Side-chain changes in a minibinder against a ClpX-type ZB domain-containing protein

The target is a ClpX-type ZB domain-containing protein from Pseudomonadota.

Target sequence: MSNEHRSPPPPVIDAARVVSYAFVDDIPYCHVGSLFTDEAMIAQVPRLAIAVGLGAQPGPLVFHCDEEWISLGISDAETVEQAKQAIERIYPGVSERWIDTHVTLEEALAYYDSETAGLKCSFCGKRPFEVEGLIEAPAATICRSCVEEFYGDFQFDGEDEVGN

Starting binder: QSIYFLRLVEKLIQIGKDKPKLYKVYLIYNDDTEEVKAYVLYKGKLTYYEGEEAREIYDQVMQ

Computed backbone of the complex, before any changes:
């Protein structure tokens, strides 16, 4: 163990696949503009992770994490490179520290499924990030698309067309 | 500028401490454009909001 308390991040943070990360606990936080006294904790964020959402997102995210990789806040950018450039302004020198995870989508989905206890639509099998909403019941879970499909089926079914 | 972003990050830290496994709201405030972005984690889905929806979320969180 070269760094006793520097474990890597999980493959997924908050439904986003981690593609790169850095340890910044020993880099002075460089504030932009005036800061308030209670922002000292933000200046000591020890971990950063760049991630790509498993679902639709406008671009990559940077998770600002505590020493246990719990995300305390985010920033976003249009590209990973722009994310790195923005973070360099906040943590000067971080550009030399990014570690690529090489986490594949398959590995991320396996971790995601474990973390969500396999939560999926019981009818179409889609994951939470693949649908617009999930309704959970004790025996089953259903997404909005499946509800809309079944509603359409019941409208066509003769249930409302008695005697025809 | 970026200090508004840092203030919003601090606010999200408090919300995340209260309900970290069920619900998180991330707010991004751009003080140059005065635009708000929001990322809401709920039941394993991270949903992006902008425009009026993000502003409404911001107002609810910041009240």

All structures and outcomes described here come from computation, not from experiment.

Trial 1. I3N/L6D replaces two hydrophobic binder residues: I3 in strand 1 grazes target E39, and L6 in the following loop grazes target Y29. The change greatly decreases predicted affinity, and the starting design remains the parent. The variant cannot be placed reliably on the target, so no contacts explain the loss.

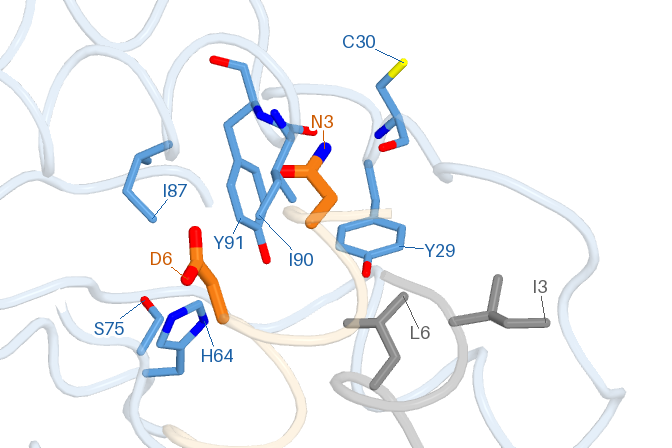
I3N/L6D overlaid on the parent's pose near target Y29, H64 and I90, with old side chains gray, new ones orange and target residues blue. These views use one predicted model apiece and draw its polar contacts as dashes; the discussion ignores those that don't recur across predictions.

Trial 2. I3N/E10N pairs the same strand 1 mutation with one in strand 2, where E10 rests against target I42. Compared with the parent, it produces tighter predicted binding and becomes the new parent. Neither asparagine makes a lasting contact, the binder shifts, and its K24 loses a hydrogen bond to the target S71 backbone. These contacts do not account for the gain.

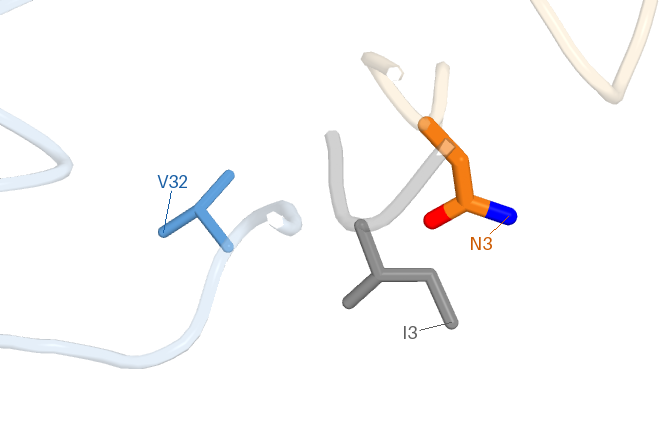
I3N near target V32, with the old binder overlaid on the new pose.

Trial 3. S2R/Y39M changes S2, which has no stable partner, and Y39 in strand 4, which lies against target L61, I74 and D76 and hydrogen bonds to D76. Modelled target engagement is greatly reduced, and the parent stays. M39 reaches only L61, the pose moves, and binder K24 stops packing against target D14. Methionine cannot replace the tyrosine's hydrogen bond, which probably contributes.

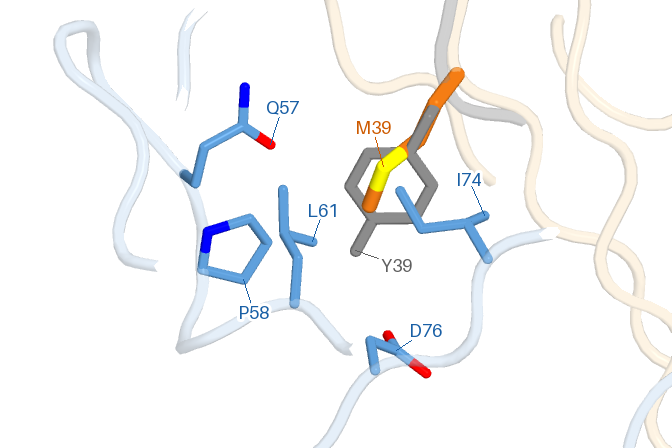
Y39M beside target L61, I74 and D76.

Trial 4. N3L/Y48F alters the unengaged N3 and removes the hydroxyl from Y48, which sits on target P58 in strand 5 of the binder. The change leaves predicted affinity essentially unaltered and is not kept. L3 forms a main-chain hydrogen bond with target S34, and binder F5 meets target L35. F48 still covers P58, suggesting that the ring suffices there.

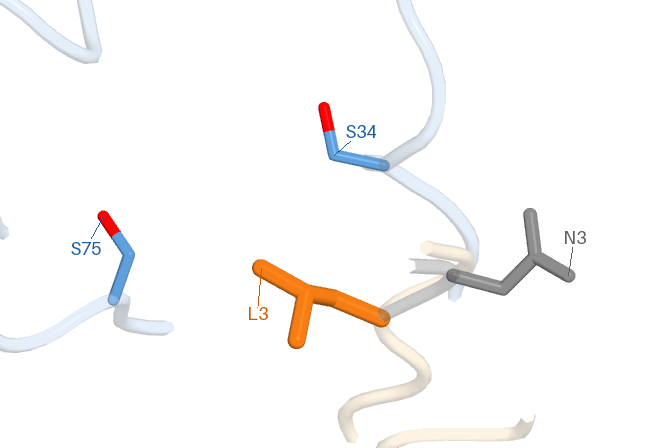
N3L near target S34 and S75, with the old binder overlaid on the new pose.

Trial 5. Y26V/L46N shrinks Y26 in strand 3, which hydrogen bonds to target D14 and S71 and packs against these and F63, G73 and I74. It also replaces L46, whose backbone bonds to target Q57. The pair produces much looser predicted binding than the parent and is dropped. V26 retains only G73 and I74, while N46 merely brushes the surface. The shifted binder gains contacts with target D38 and I70 but loses packing on D76 and P58. That disturbance of strands 4 and 5 may matter more than the missing ring.

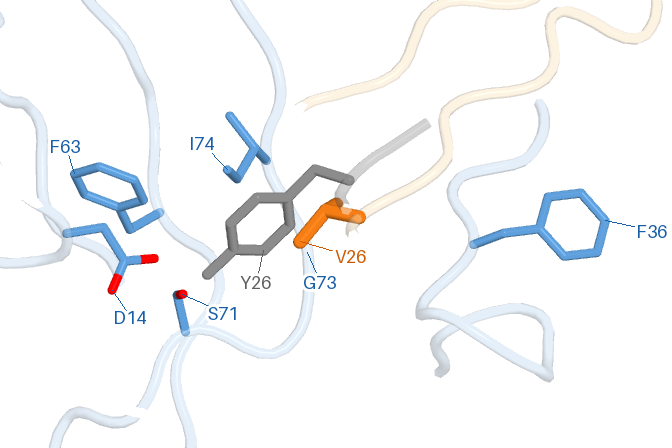
Y26V among target D14, F63, S71, G73 and I74.

Trial 6. R7M/K45Y removes two positive charges. Loop residue R7 forms a salt bridge with target D38, while K45 in strand 5 lies on target P128 and F129 and bonds to the V131 backbone. Predicted engagement falls sharply, so the parent stands. M7 has no lasting partner, and Y45 packs against P128, F129 and E132 without the hydrogen bond. Either lost polar interaction could be responsible.

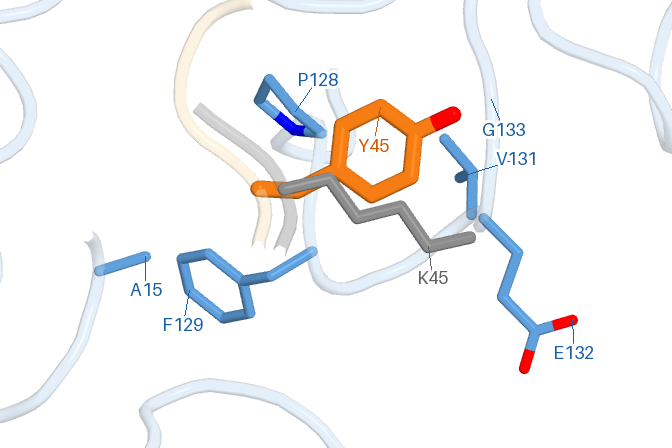
K45Y beside target P128, F129, V131 and E132.

Trial 7. I28Y/Y39I exchanges residue types over one patch: I28 in strand 3 covers target I74, S75 and D76, and Y39 also bonds to D76. The change decreases predicted affinity and is not kept. Both new side chains touch the patch only lightly, although binder L46 gains target D14 and A15. Poorer fit and the missing D76 bond are plausible causes.

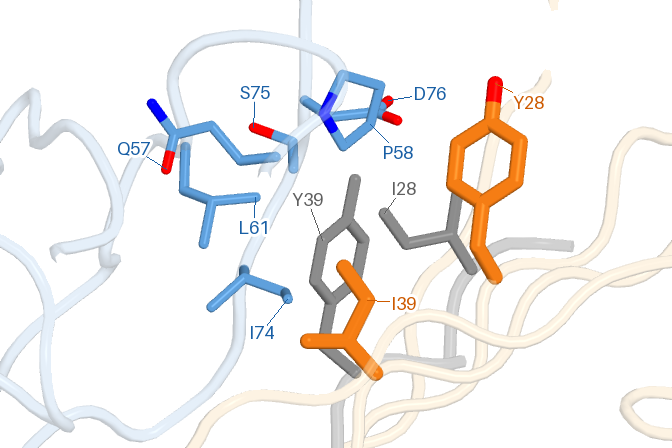
I28Y/Y39I over target L61, I74, S75 and D76.

Trial 8. S2M/V9R lengthens two binder side chains that lack stable target contacts. Compared with the parent, it produces equivalent predicted binding and is set aside. M2 meets target G33, and R9 forms a salt bridge with target D38. The cost of ordering and desolvating these flexible side chains may offset their contacts.

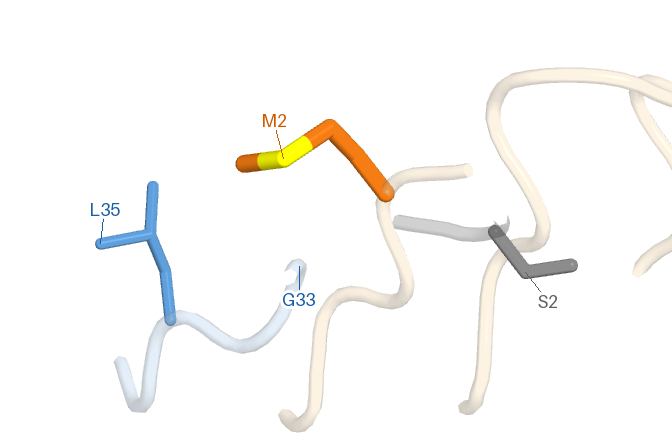
S2M near target G33 and L35, with the old binder overlaid on the new pose.

Trial 9. K24R/Y39H changes the strand 3 lysine that pairs with target D14 and the tyrosine that bonds to target D76. Modelled engagement is comparable to that of the parent, which stays. R24 keeps the salt bridge and bonds to the target S71 backbone, while H39 bonds to target Q57 and D76 and rests on I74. Binder L8 adds main-chain bonds to target F36 and D38. Preserving both aspartate interactions probably explains the tolerance.

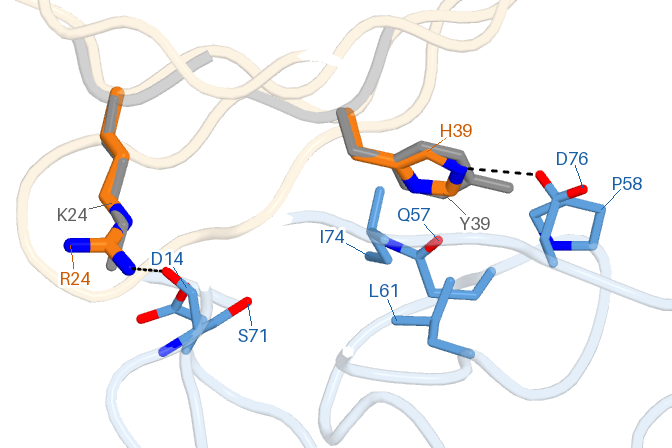
K24R/Y39H with target D14, Q57, S71, I74 and D76.

Trial 10. F5W/L6P enlarges F5, which packs against target F36, and puts proline at L6, which grazes the same residue. The change decreases predicted affinity and is dropped. The binder moves, and neither new residue holds a contact. Tryptophan's bulk or proline's constrained backbone may keep this segment from settling.

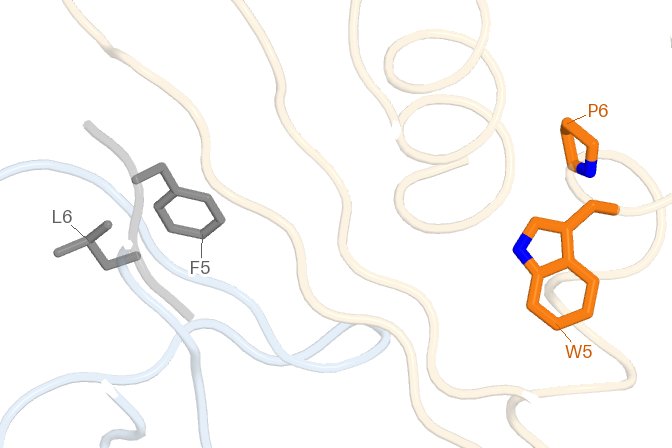
F5W/L6P, with the old binder overlaid on the new pose and no target residue close enough to draw.

Trial 11. N3D/N10D adds negative charge at two binder positions without lasting contacts. It produces looser predicted binding than the parent and is not kept. Neither aspartate engages the target, and in the shifted pose binder K24 trades packing on target D14 for a bond to the S71 backbone. Longer-range repulsion from the acidic target is one possible reason.

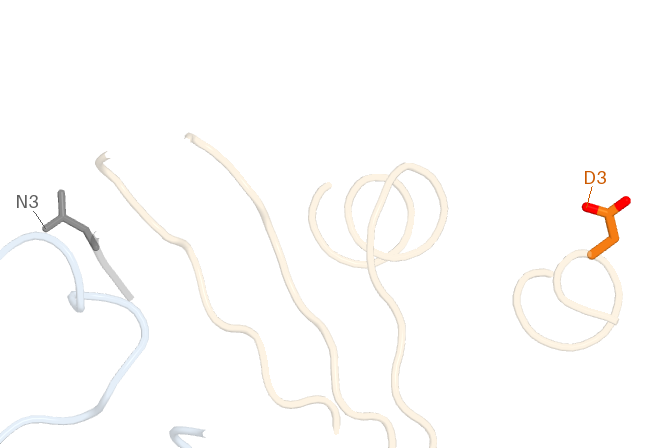
N3D, with the old binder overlaid on the new pose and no target residue within drawing range.

Trial 12. L6I/K11H changes L6, lightly touching target F36, and the unengaged K11 in strand 2. Predicted engagement is comparable, and the parent is retained. I6 packs against target L35, G73 and I74 and makes a main-chain bond with F36. Why these additions bring no clear benefit is not evident.

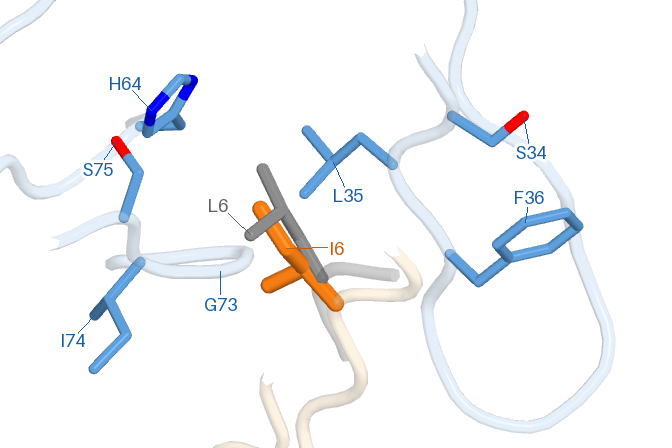
L6I among target L35, F36, G73 and I74.

Trial 13. Y39V/T47Y shortens the binder's hydrogen-bonding partner for target D76 and enlarges T47 in strand 5, which skims target Q57. The change decreases predicted affinity and is dropped. V39 keeps target L61 and I74 but loses D76, and Y47 finds no stable partner. The binder shifts, gaining target E115 and T116 while losing its L46 bond to Q57. Valine, like methionine and isoleucine, cannot bond to D76, a likely shared cause, though none is tested alone.

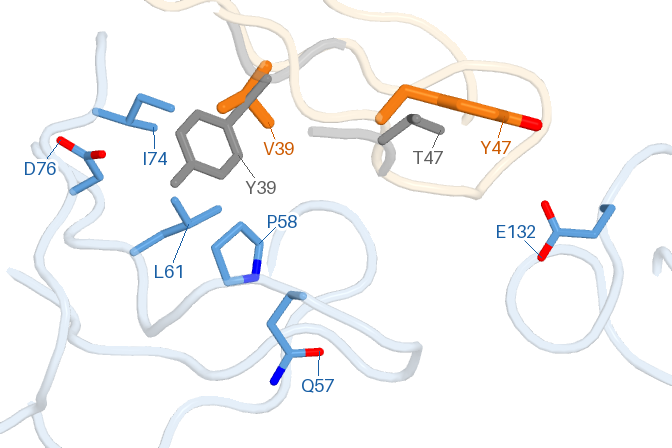
Y39V/T47Y near target Q57, L61, I74 and D76.

Trial 14. L8S/Y26A replaces the unengaged loop residue L8 and removes the ring that spans target D14, F63, S71, G73 and I74. Compared with the parent, it produces tighter predicted binding and becomes the new parent. S8 pairs its main chain with target L72 and also hydrogen bonds to the L72 and G73 backbone. A26 touches only I74, and binder K24 regains its S71 bond while losing packing on D14. The smaller residues may let the loop settle against the target strand, but their contributions cannot be separated.

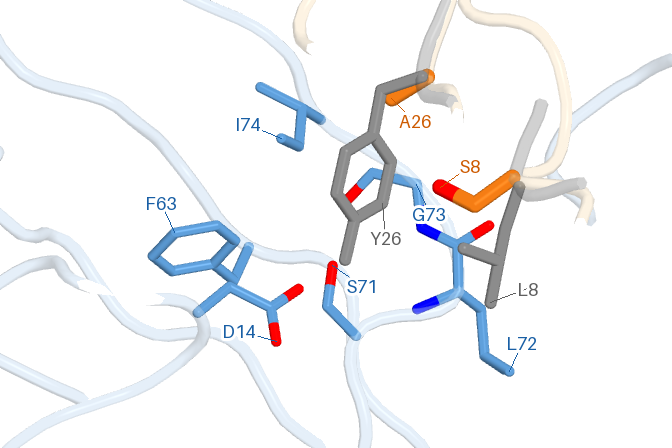
L8S/Y26A beside target D14, F63, S71, L72, G73 and I74.

Trial 15. L6D/K43Q changes two loop residues: L6 now rests on target L35 and A40, and K43 forms a salt bridge with target E136. Modelled engagement is comparable to that of the parent, which stays. D6 bonds to target S34 and packs against F36 and A40, while Q43 bonds to E136 and touches target L119. Binder F5 gains target H64, I74 and I90. These contacts may compensate, and the contrast with trial 1 suggests that the effect of L6D depends on the surrounding sequence.

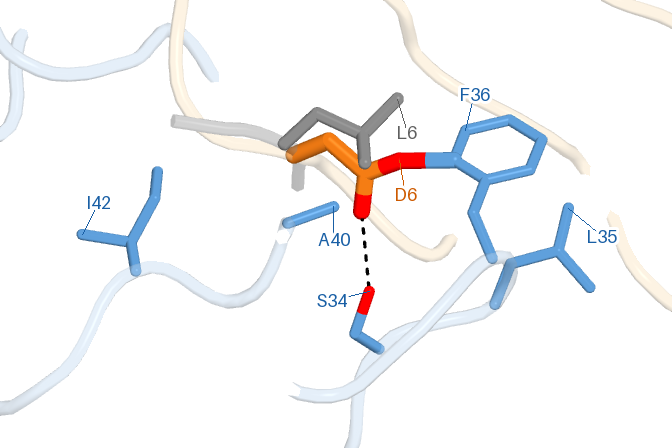
L6D among target S34, L35, F36 and A40.

Trial 16. K24N/K43N shortens two lysines: K24 pairs with target D14 and bonds to the S71 backbone, and K43 pairs with target E136. The change decreases predicted affinity and is not kept. N24 loses both partners, whereas N43 still hydrogen bonds to E136. Since neutral glutamine is tolerated at binder position 43, position 24 is the likelier cause.

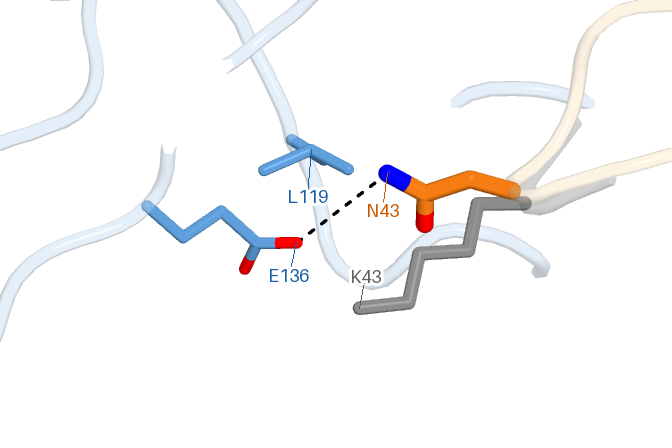
K43N beside target L119 and E136.

Trial 17. Y4F/K24Y again replaces the partner of target D14 and removes the hydroxyl from Y4 in strand 1, which lies along target G33, S34 and L35 and bonds to the S34 backbone. It produces looser predicted binding than the parent and is dropped. F4 makes a main-chain bond with S34 and touches target I90, and binder S8 switches its main-chain bond from target L72 to F36. Y24 keeps the target S71 bond but not the salt bridge, again suggesting a need for positive charge.

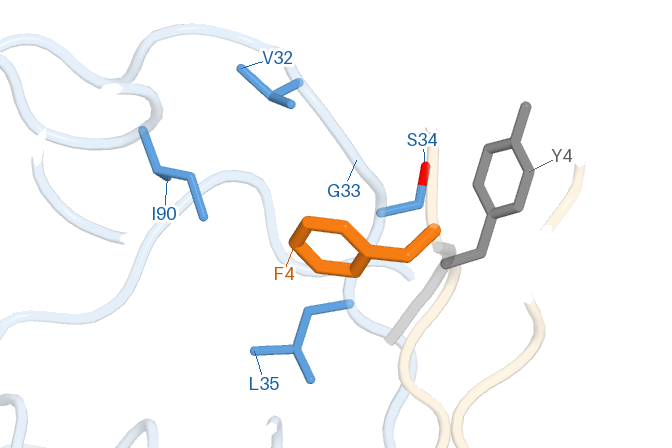
Y4F near target G33, S34, L35 and I90.

Trial 18. Q1V/G44L alters the unengaged first residue and a loop glycine whose backbone bonds to target Y112. Predicted engagement is comparable, so the parent remains. V1 stays free, while L44 keeps the bond and packs against target Y112, E115 and T116. Binder Y4 and L6 also gain packing. This target helix appears to accommodate a side chain without rewarding it.

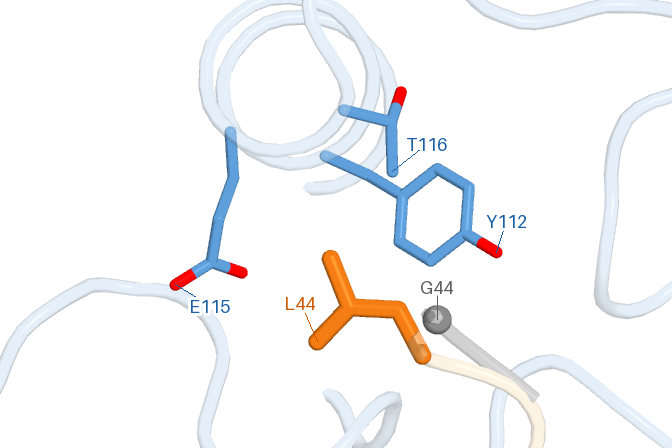
G44L against target Y112, E115 and T116.

Trial 19. Y4N/K43R replaces the ring lying along target G33 to L35 and the lysine paired with target E136. The change does not appreciably alter predicted affinity and is not kept. N4 bonds to the target L35 backbone and packs against L35 and F36, while R43 preserves the salt bridge. Each replacement seems able to fill its predecessor's role.

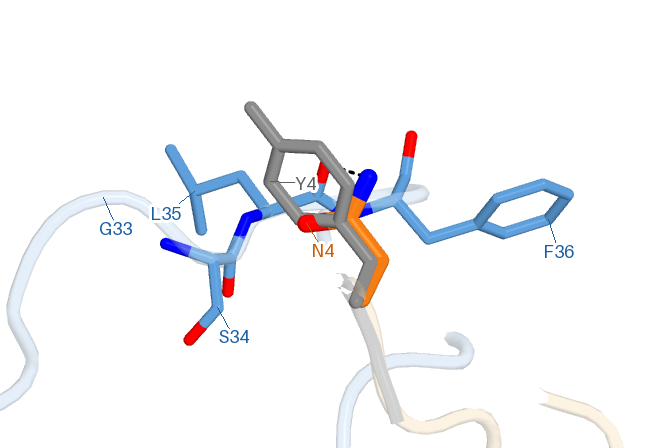
Y4N beside target G33, S34, L35 and F36.

The best design is the variant from trial 14, which carries I3N/L8S/E10N/Y26A. It is predicted to bind far better than the start, and its interface is modelled with confidence.

Final binder: QSNYFLRSVNKLIQIGKDKPKLYKVALIYNDDTEEVKAYVLYKGKLTYYEGEEAREIYDQVMQ

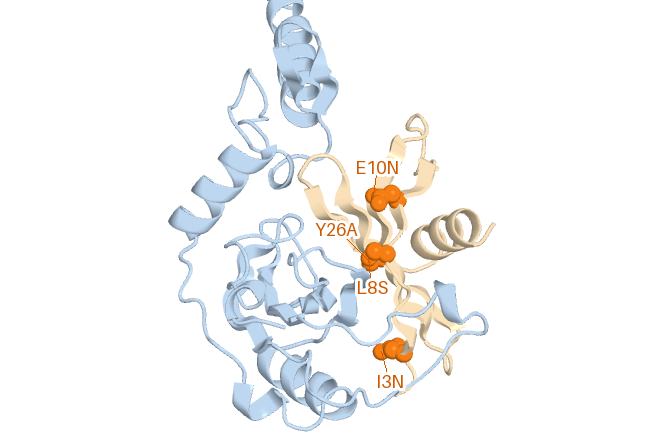
The final complex, with the target pale blue, the binder pale orange and the I3N/L8S/E10N/Y26A side chains as orange spheres.

The predictions favor a binder that covers the target strand around I74 and satisfies the nearby acidic residues. Binder position 39 is best served by a ring that hydrogen bonds to target D76, either tyrosine or histidine, with I28 packing alongside and K37 supplying a salt bridge. Position 24 favors lysine or arginine opposite target D14. Serine at 8 together with alanine at 26 suits target L72 to I74, and the asparagines at 3 and 10 are favored as a pair despite lacking stable contacts.

In binder strand 5, the models support keeping K45 against target P128, F129 and V131, the L46 backbone bond to target Q57, and an aromatic ring at 48 on target P58. Binder positions 4, 43 and 44 appear more permissive, and extra contacts alone often bring no predicted gain. Although every mutation is tested with a partner, the predictions argue against aliphatic residues at binder position 39, neutral residues at 24, paired acids at 3 and 10, F5W with L6P, and removing the positive charges at 7 and 45 together.